Q: The target is bacterial 3-dehydroquinate dehydratase: MKILILNGPNLNLIAQRDKSNYGGKDFNIILEELKKEFQDVIFSYFQSNSEGELIDKIHEASKIYDGLIINPGGYAHTSVAIKDALEICKIPKIEVHLSNLAQREDFRQNLLTASSCDGYISGLKDLGYYLAVIAVKRLNSERSYT

The starting design is a 64-residue minibinder: MKHSIAIKVKNKEKVKKAAREYLGYVEIKVRDDSNGNPVAVIYFDDDDDDIIELVVKIILALLS

Co-folded model of the target and the binder:
């Protein structure tokens, strides 16, 4: 099973961003932990601050991968273009966002890209990615009937 | 509550049953997204191993 993880703007700097809520880890550490936990999954990783590069990777993902995990950063609120790319992409898709629930509950109605995914997970740091892998694997085990 | 997970689901009744079954452990609500798809939202305060294991079981059940 091949899963692509896409991180959007500023997510190459996760360790520097939101230290007050959790210990902060470089994403390479998170990725290595996922590989150890899910040895039956082949992970690919791509991060970009560019909307266009993220769109191109989403288009590629539907042809190469069995699942997509995306954290679009701020584009989650604004990018109709990424939303449309995700809608076209037919593999299982889970969105991850680092925002906490109490500050972002009203913004959940405005998460443009999440509406084109099979689900989203917020406020959980590195655990959000772990749970996203579980969800993608489950959706893939069921895809033989779709 | 500090943490939330929202997952698109096939069956609202399954979410409502889970919400009653796990009352007092986690809070589960059913909502519709902007496209009318049903979404289960799981809220919880603790991230200890017991709660996370429970949340994983709920996600797997709701996605089945």
């Amino acid at each position: 099973m091949k899963i692509l993880i896409l991180n959007g703007p500023n997510l190459n700097l996760i360790a520097q961003r939101d230290k007050s809520n959790y210990g902060g880890k470089d994403f390479n550490i998170i990725l290595e932990e996922l590989k150890k936990e899910f040895q039956d999954v082949i992970f690919s990783y791509f991060q970009s601050n560019s909307e266009g590069e993220l769109i191109d990777k989403i288009h590629e993902a539907s042809k190469i991968y069995d699942g997509l995990i995306i954290n679009p950063g701020g584009y989650a609120h604004t990018s109709v273009a990424i939303k449309d790319a995700l809608e076209i992409c037919k593999i299982p898709k889970i969105e991850v966002h680092l925002s906490n629930l109490a500050q972002r509950e009203d913004f959940r109605q405005n998460l443009l890209t999440a509406s084109s995914c099979d689900g989203y997970i917020s406020g959980l740091k590195d655990l959000g990615y772990y749970l996203a892998v579980i969800a993608v694997k489950r959706l893939n085990s069921e895809r033989s009937y779709t | 509550m500090k943490h939330s997970i929202a997952i698109k689901v096939k069956n609202k009744e399954k979410v409502k049953k889970a919400a009653r079954e796990y009352l007092g452990y986690v809070e589960i609500k059913v909502r519709d997204d902007s496209n009318g798809n049903p979404v289960a939202v799981i809220y919880f305060d603790d991230d200890d191993d017991d709660i996370i294991e429970l949340v994983v079981k709920i996600i797997l059940a709701l996605l089945s």

Where do they meet?

A: The binder's first strand pairs with the target's backbone at Asp118, Tyr120 and Ser122, while its second helix lies against target Leu127, Ile134, Ala135, Arg138 and Leu139. All structures and outcomes here are computed, not measured.

Q: What do the binder substitutions H3L and K10L do in the first round?

A: His3 hydrogen-bonds to the target's Gly123 backbone and touches Leu124; Lys10 has no stable partner. The pair is predicted to be neutral, so the starting design remains the template, the best so far. Leu3 keeps only the Leu124 contact, suggesting the hydrogen bond is dispensable.

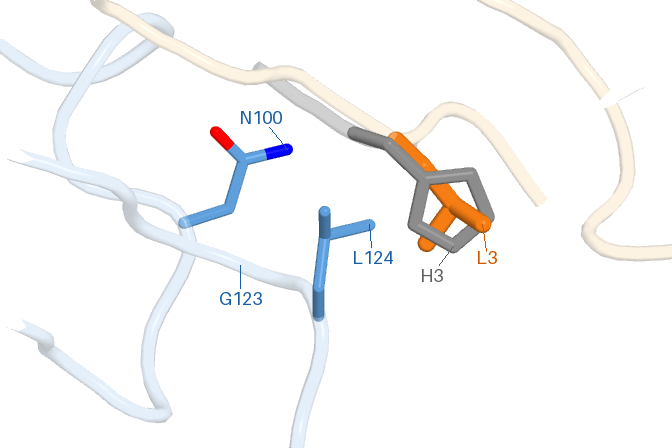
H3L beside target Asn100, Gly123 and Leu124, with the old side chain gray, the new orange and target residues blue. Dashes in these pictures mark polar contacts in a single prediction; only those that persist from model to model count as bonds in the text.

Q: And K2P with S4T?

A: Lys2 grazes target Asn100 and Gly123, and Ser4 bonds to target Ser122 through backbone and side chain. This variant scores far above the template and replaces it. Pro2 rests against target Arg104, and Thr4 retains the backbone pairing. Rigid proline and strand-favoring threonine may steady this segment, though their contributions cannot be separated.

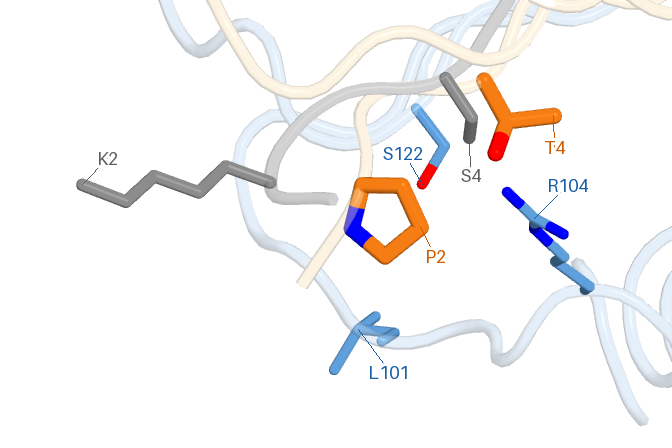
S4T and K2P with target Leu101, Arg104 and Ser122.

Q: What about A6G and D33N?

A: Ala6 touches target Phe107 and pairs with Tyr120's backbone; Asp33 has no lasting contact. Together the substitutions are expected to help, and both carry forward. Gly6 keeps only the pairing, while Asn33 bonds to target Ser115's backbone, possibly because an amide can donate a hydrogen bond that aspartate cannot.

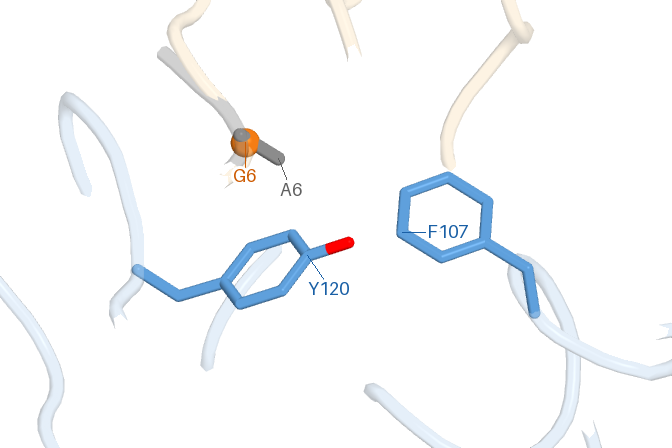
A6G near target Phe107 and Tyr120.

Q: How do T4W and S34D fare?

A: Thr4 hydrogen-bonds to target Ser122, and Ser34 to target Ser115. The change is computed to be unfavorable and is dropped. Trp4 reaches target Tyr120 but gives up the side-chain bond, Asp34 only brushes the surface, and binder Met1 loses target Asn100. The bulky ring may unsettle the strand.

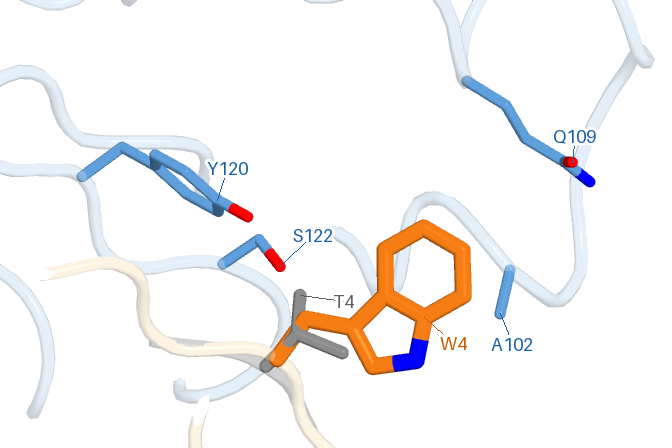
T4W among target Ala102, Gln109, Tyr120 and Ser122.

Q: What comes of M1V with I5V?

A: Met1 contacts target Asn100 and Ala102, and Ile5 sits against target Ile121. The variant scores level with the template, which stays. The valines preserve the Asn100 and Ile121 contacts, so smaller side chains seem sufficient.

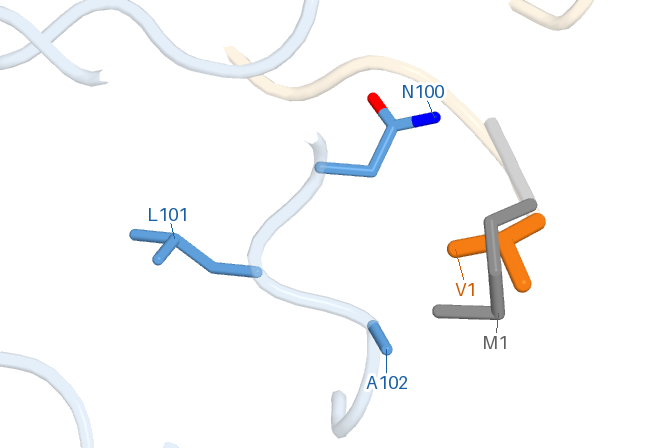
M1V beside target Asn100, Leu101 and Ala102.

Q: And D32N with L60K?

A: Asp32's backbone bonds to target Arg108, and Leu60 lies against target Ile134 and Arg138. The predicted effect is neutral, and neither is kept. Asn32 loses its bond, but Lys60 reproduces leucine's contacts, probably using its long hydrocarbon stem.

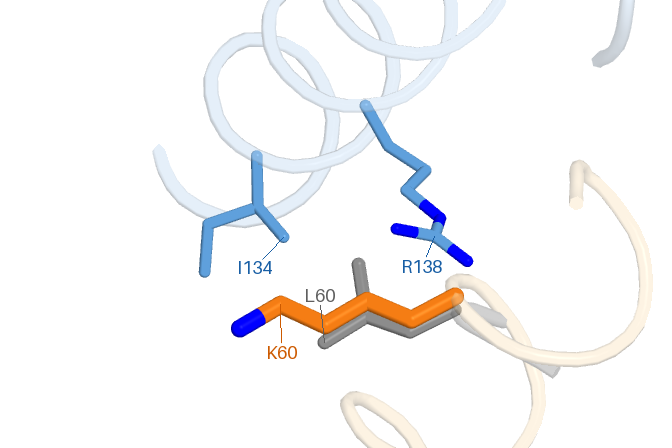
L60K with target Ile134 and Arg138.

Q: What happens with K8A and I59S?

A: Lys8 bonds to the target backbone at Ser115, Cys117 and Asp118; Ile59 skims target Ala135. The result is a far poorer predicted binder and is discarded. It cannot be placed reliably on the target, so its contacts are unknown. Losing lysine's side-chain bonds, making the helix more polar, or both could be responsible.

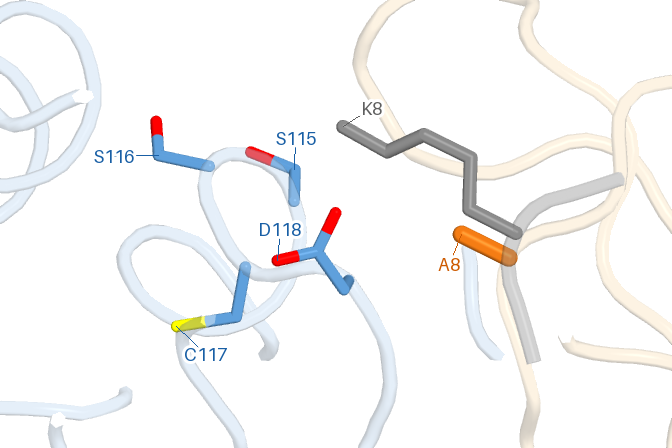
K8A with target Ser115, Ser116, Cys117 and Asp118.

Q: How about N37D and F44M?

A: Asn37 lightly touches target Ser115, and Phe44 leans on target Leu124. Little change is predicted, so the template stands. Asp37 remains peripheral, and Met44 largely lets go of Leu124, which binder Ile5 now contacts, perhaps compensating.

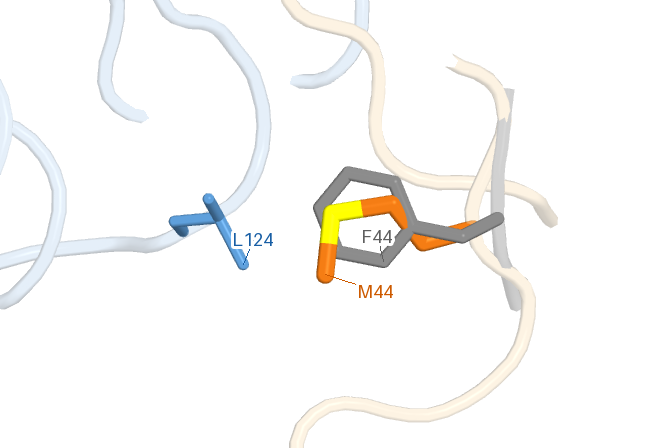
F44M beside target Leu124.

Q: What do N35K and I59M bring?

A: Asn35 hydrogen-bonds to target Lys83 and Ser115, while Ile59 just reaches target Ala135. This round is computed to be neutral, and neither is retained. Lys35 forms a salt bridge with target Glu87, and Met59 meets target Leu131 and Ala135. Losses elsewhere, including binder Val56's contact with target Ile134, may offset those gains.

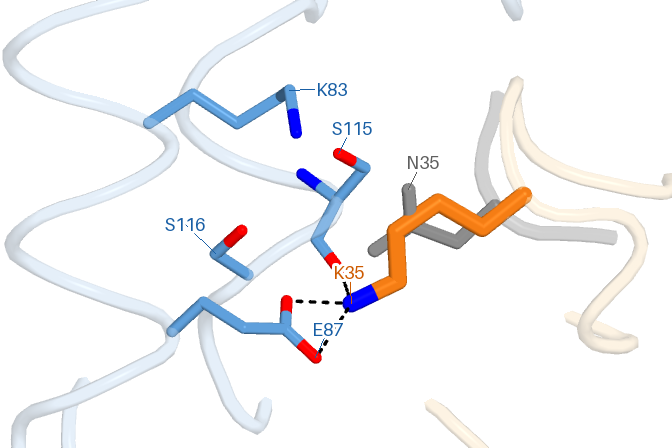
N35K near target Lys83, Glu87, Ser115 and Ser116.

Q: And N35P with L63V?

A: Asn35 has those same bonds, and Leu63 nestles against target Ala135, Arg138 and Leu139. The pair is predicted to be strongly deleterious and is rejected. Pro35 has no stable partner, neighboring Ser34 loses target Ser115, and Val63 no longer reaches Ala135. Proline may distort the loop, and valine may be too short.

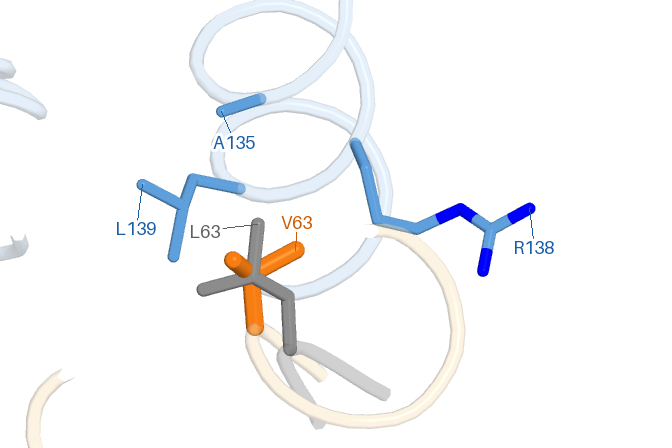
L63V with target Ala135, Arg138 and Leu139.

Q: What about H3Y with S34D?

A: His3 hydrogen-bonds to target Asn100 and Gly123, and Ser34 to target Ser115. This is a better predicted binder and becomes the template. Tyr3 lies against target Gly123 and Leu124 without histidine's bonds, while Asp34 forms a salt bridge with target Lys83. That charge pairing may contribute; it is absent alongside T4W, so aspartate's value seems to depend on context.

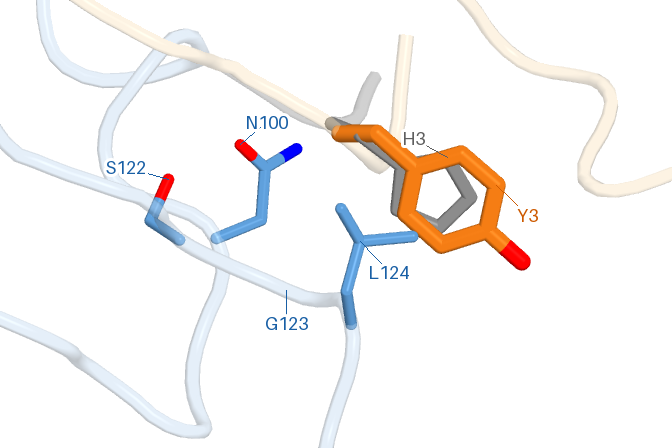
H3Y among target Asn100, Ser122, Gly123 and Leu124.

Q: How do I5V and D47T compare?

A: Ile5 contacts target Ile121, and Asp47 grazes target Leu124. The substitutions are expected neither to help nor to hurt, and are left out. Val5 again holds Ile121 and Thr47 stays marginal, consistent with a largely unchanged interface.

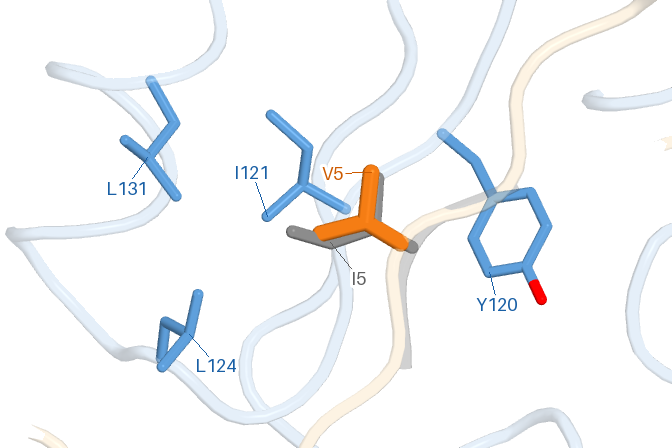
I5V near target Tyr120, Ile121, Leu124 and Leu131.

Q: And R31E with N35K?

A: Arg31 rests on target Phe107; Asn35 now bonds to target Lys83, Glu87 and Ser115. The variant scores about the same, leaving the template in place. Glu31 loses Phe107. Lys35 bridges to Glu87 and bonds to target Ser116, but sits near positively charged Lys83, so gains and costs may cancel.

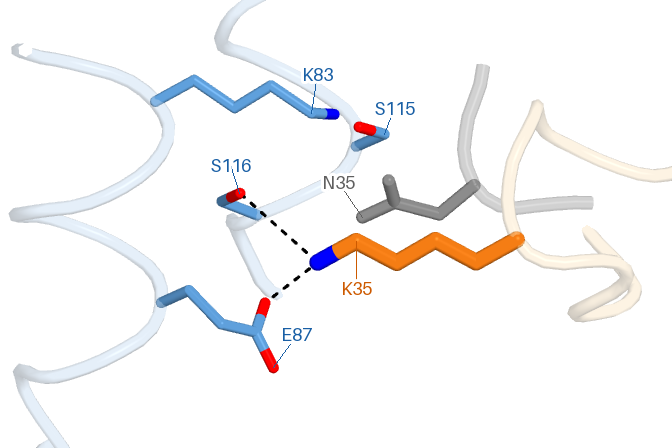
N35K beside target Lys83, Glu87, Ser115 and Ser116.

Q: What follows from M1S, N35K and V39F together?

A: Met1's backbone bonds to target Asn100, Asn35 has the partners just described, and Val39 scarcely reaches target Tyr120. The combination is computed to be favorable and is adopted. Ser1 loses its bond, Lys35 pairs with target Glu87, and Phe39 settles against Tyr120. Since the earlier N35K rounds are neutral, aromatic packing is a plausible cause, though no variant isolates it.

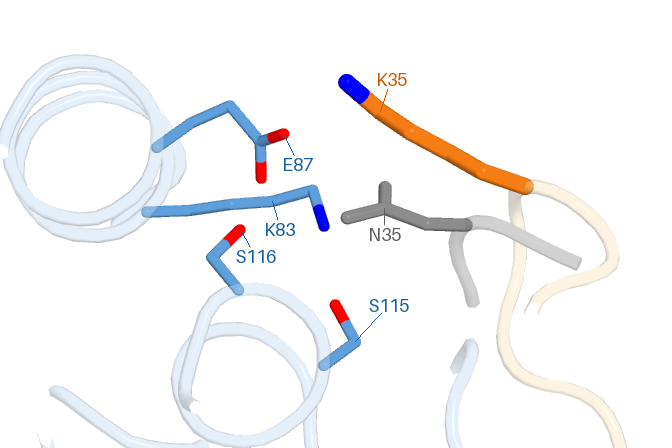
N35K with target Lys83, Glu87, Ser115 and Ser116.

Q: How about V56Y and L63F?

A: Val56 touches target Ile134, and Leu63 target Ala135, Arg138 and Leu139. This variant scores below the template and is set aside. Tyr56 keeps its partner and Phe63 adds target Ile94 and Gly119, but binder Leu60 loses Ile134. The larger rings may shift how the helix sits.

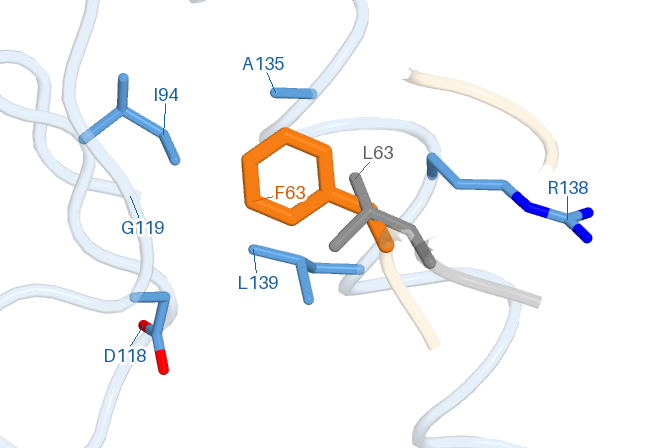
L63F among target Ile94, Gly119, Ala135, Arg138 and Leu139.

Q: And F44L with I52S?

A: Phe44 contacts target Leu124, and Ile52 target Leu127. These substitutions are expected to hurt and are not kept. Both contacts persist, though binder Leu60 loses its backbone bond to target Arg138. The contacts offer no clear explanation; small, polar serine may cover Leu127 poorly.

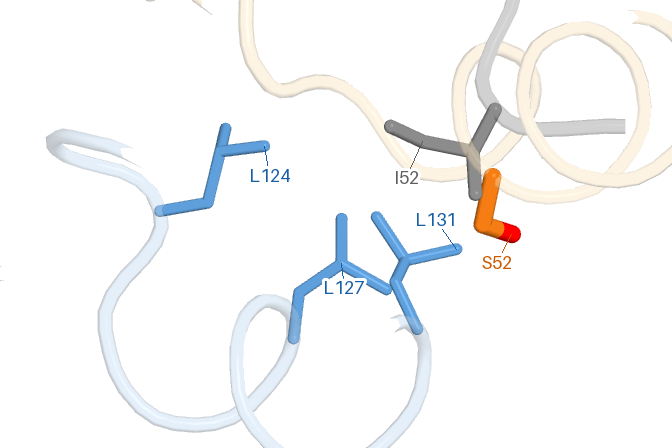
I52S near target Leu124, Leu127 and Leu131.

Q: Which design is best overall?

A: The one carrying M1S, K2P, H3Y, S4T, A6G, D33N, S34D, N35K and V39F. It scores far above the start, with a confidently modelled interface: SPYTIGIKVKNKEKVKKAAREYLGYVEIKVRDNDKGNPFAVIYFDDDDDDIIELVVKIILALLS

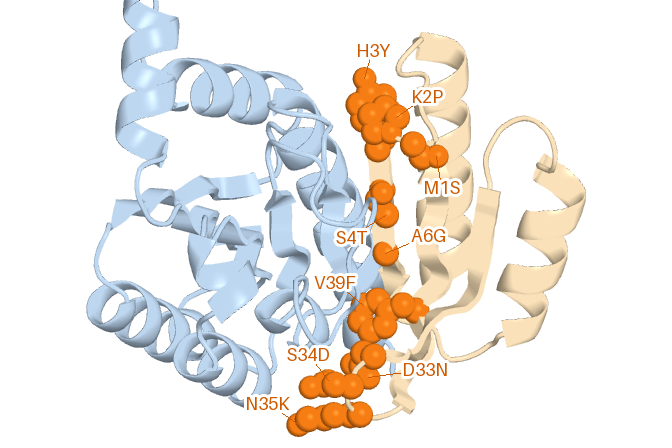
The final complex, with the target pale blue, the binder pale orange and side chains differing from the start as orange spheres.

Q: What does this target want from a binder?

A: The predictions favor a strand whose Thr4, Gly6 and Lys8 pair with target Ser122, Tyr120 and Asp118, preceded by Pro2 and Tyr3, with isoleucine or valine at position 5 against target Ile121. Nearby, they favor complementary polar groups: Asn33 for target Ser115, Asp34 for target Lys83 and Lys35 for target Glu87.

They also favor hydrophobic cover, with aromatic Phe39 and Phe44 on target Tyr120 and Leu124, and aliphatic Ile52, Val56, Leu60 and Leu63 along the target helix, although position 60 tolerates lysine.

They argue against bulky rings at binder positions 4, 56 and 63, shortening Lys8 or Leu63, proline at 35, and serine at 52 or 59. Each of those cautions comes from paired substitutions, so individual blame remains uncertain.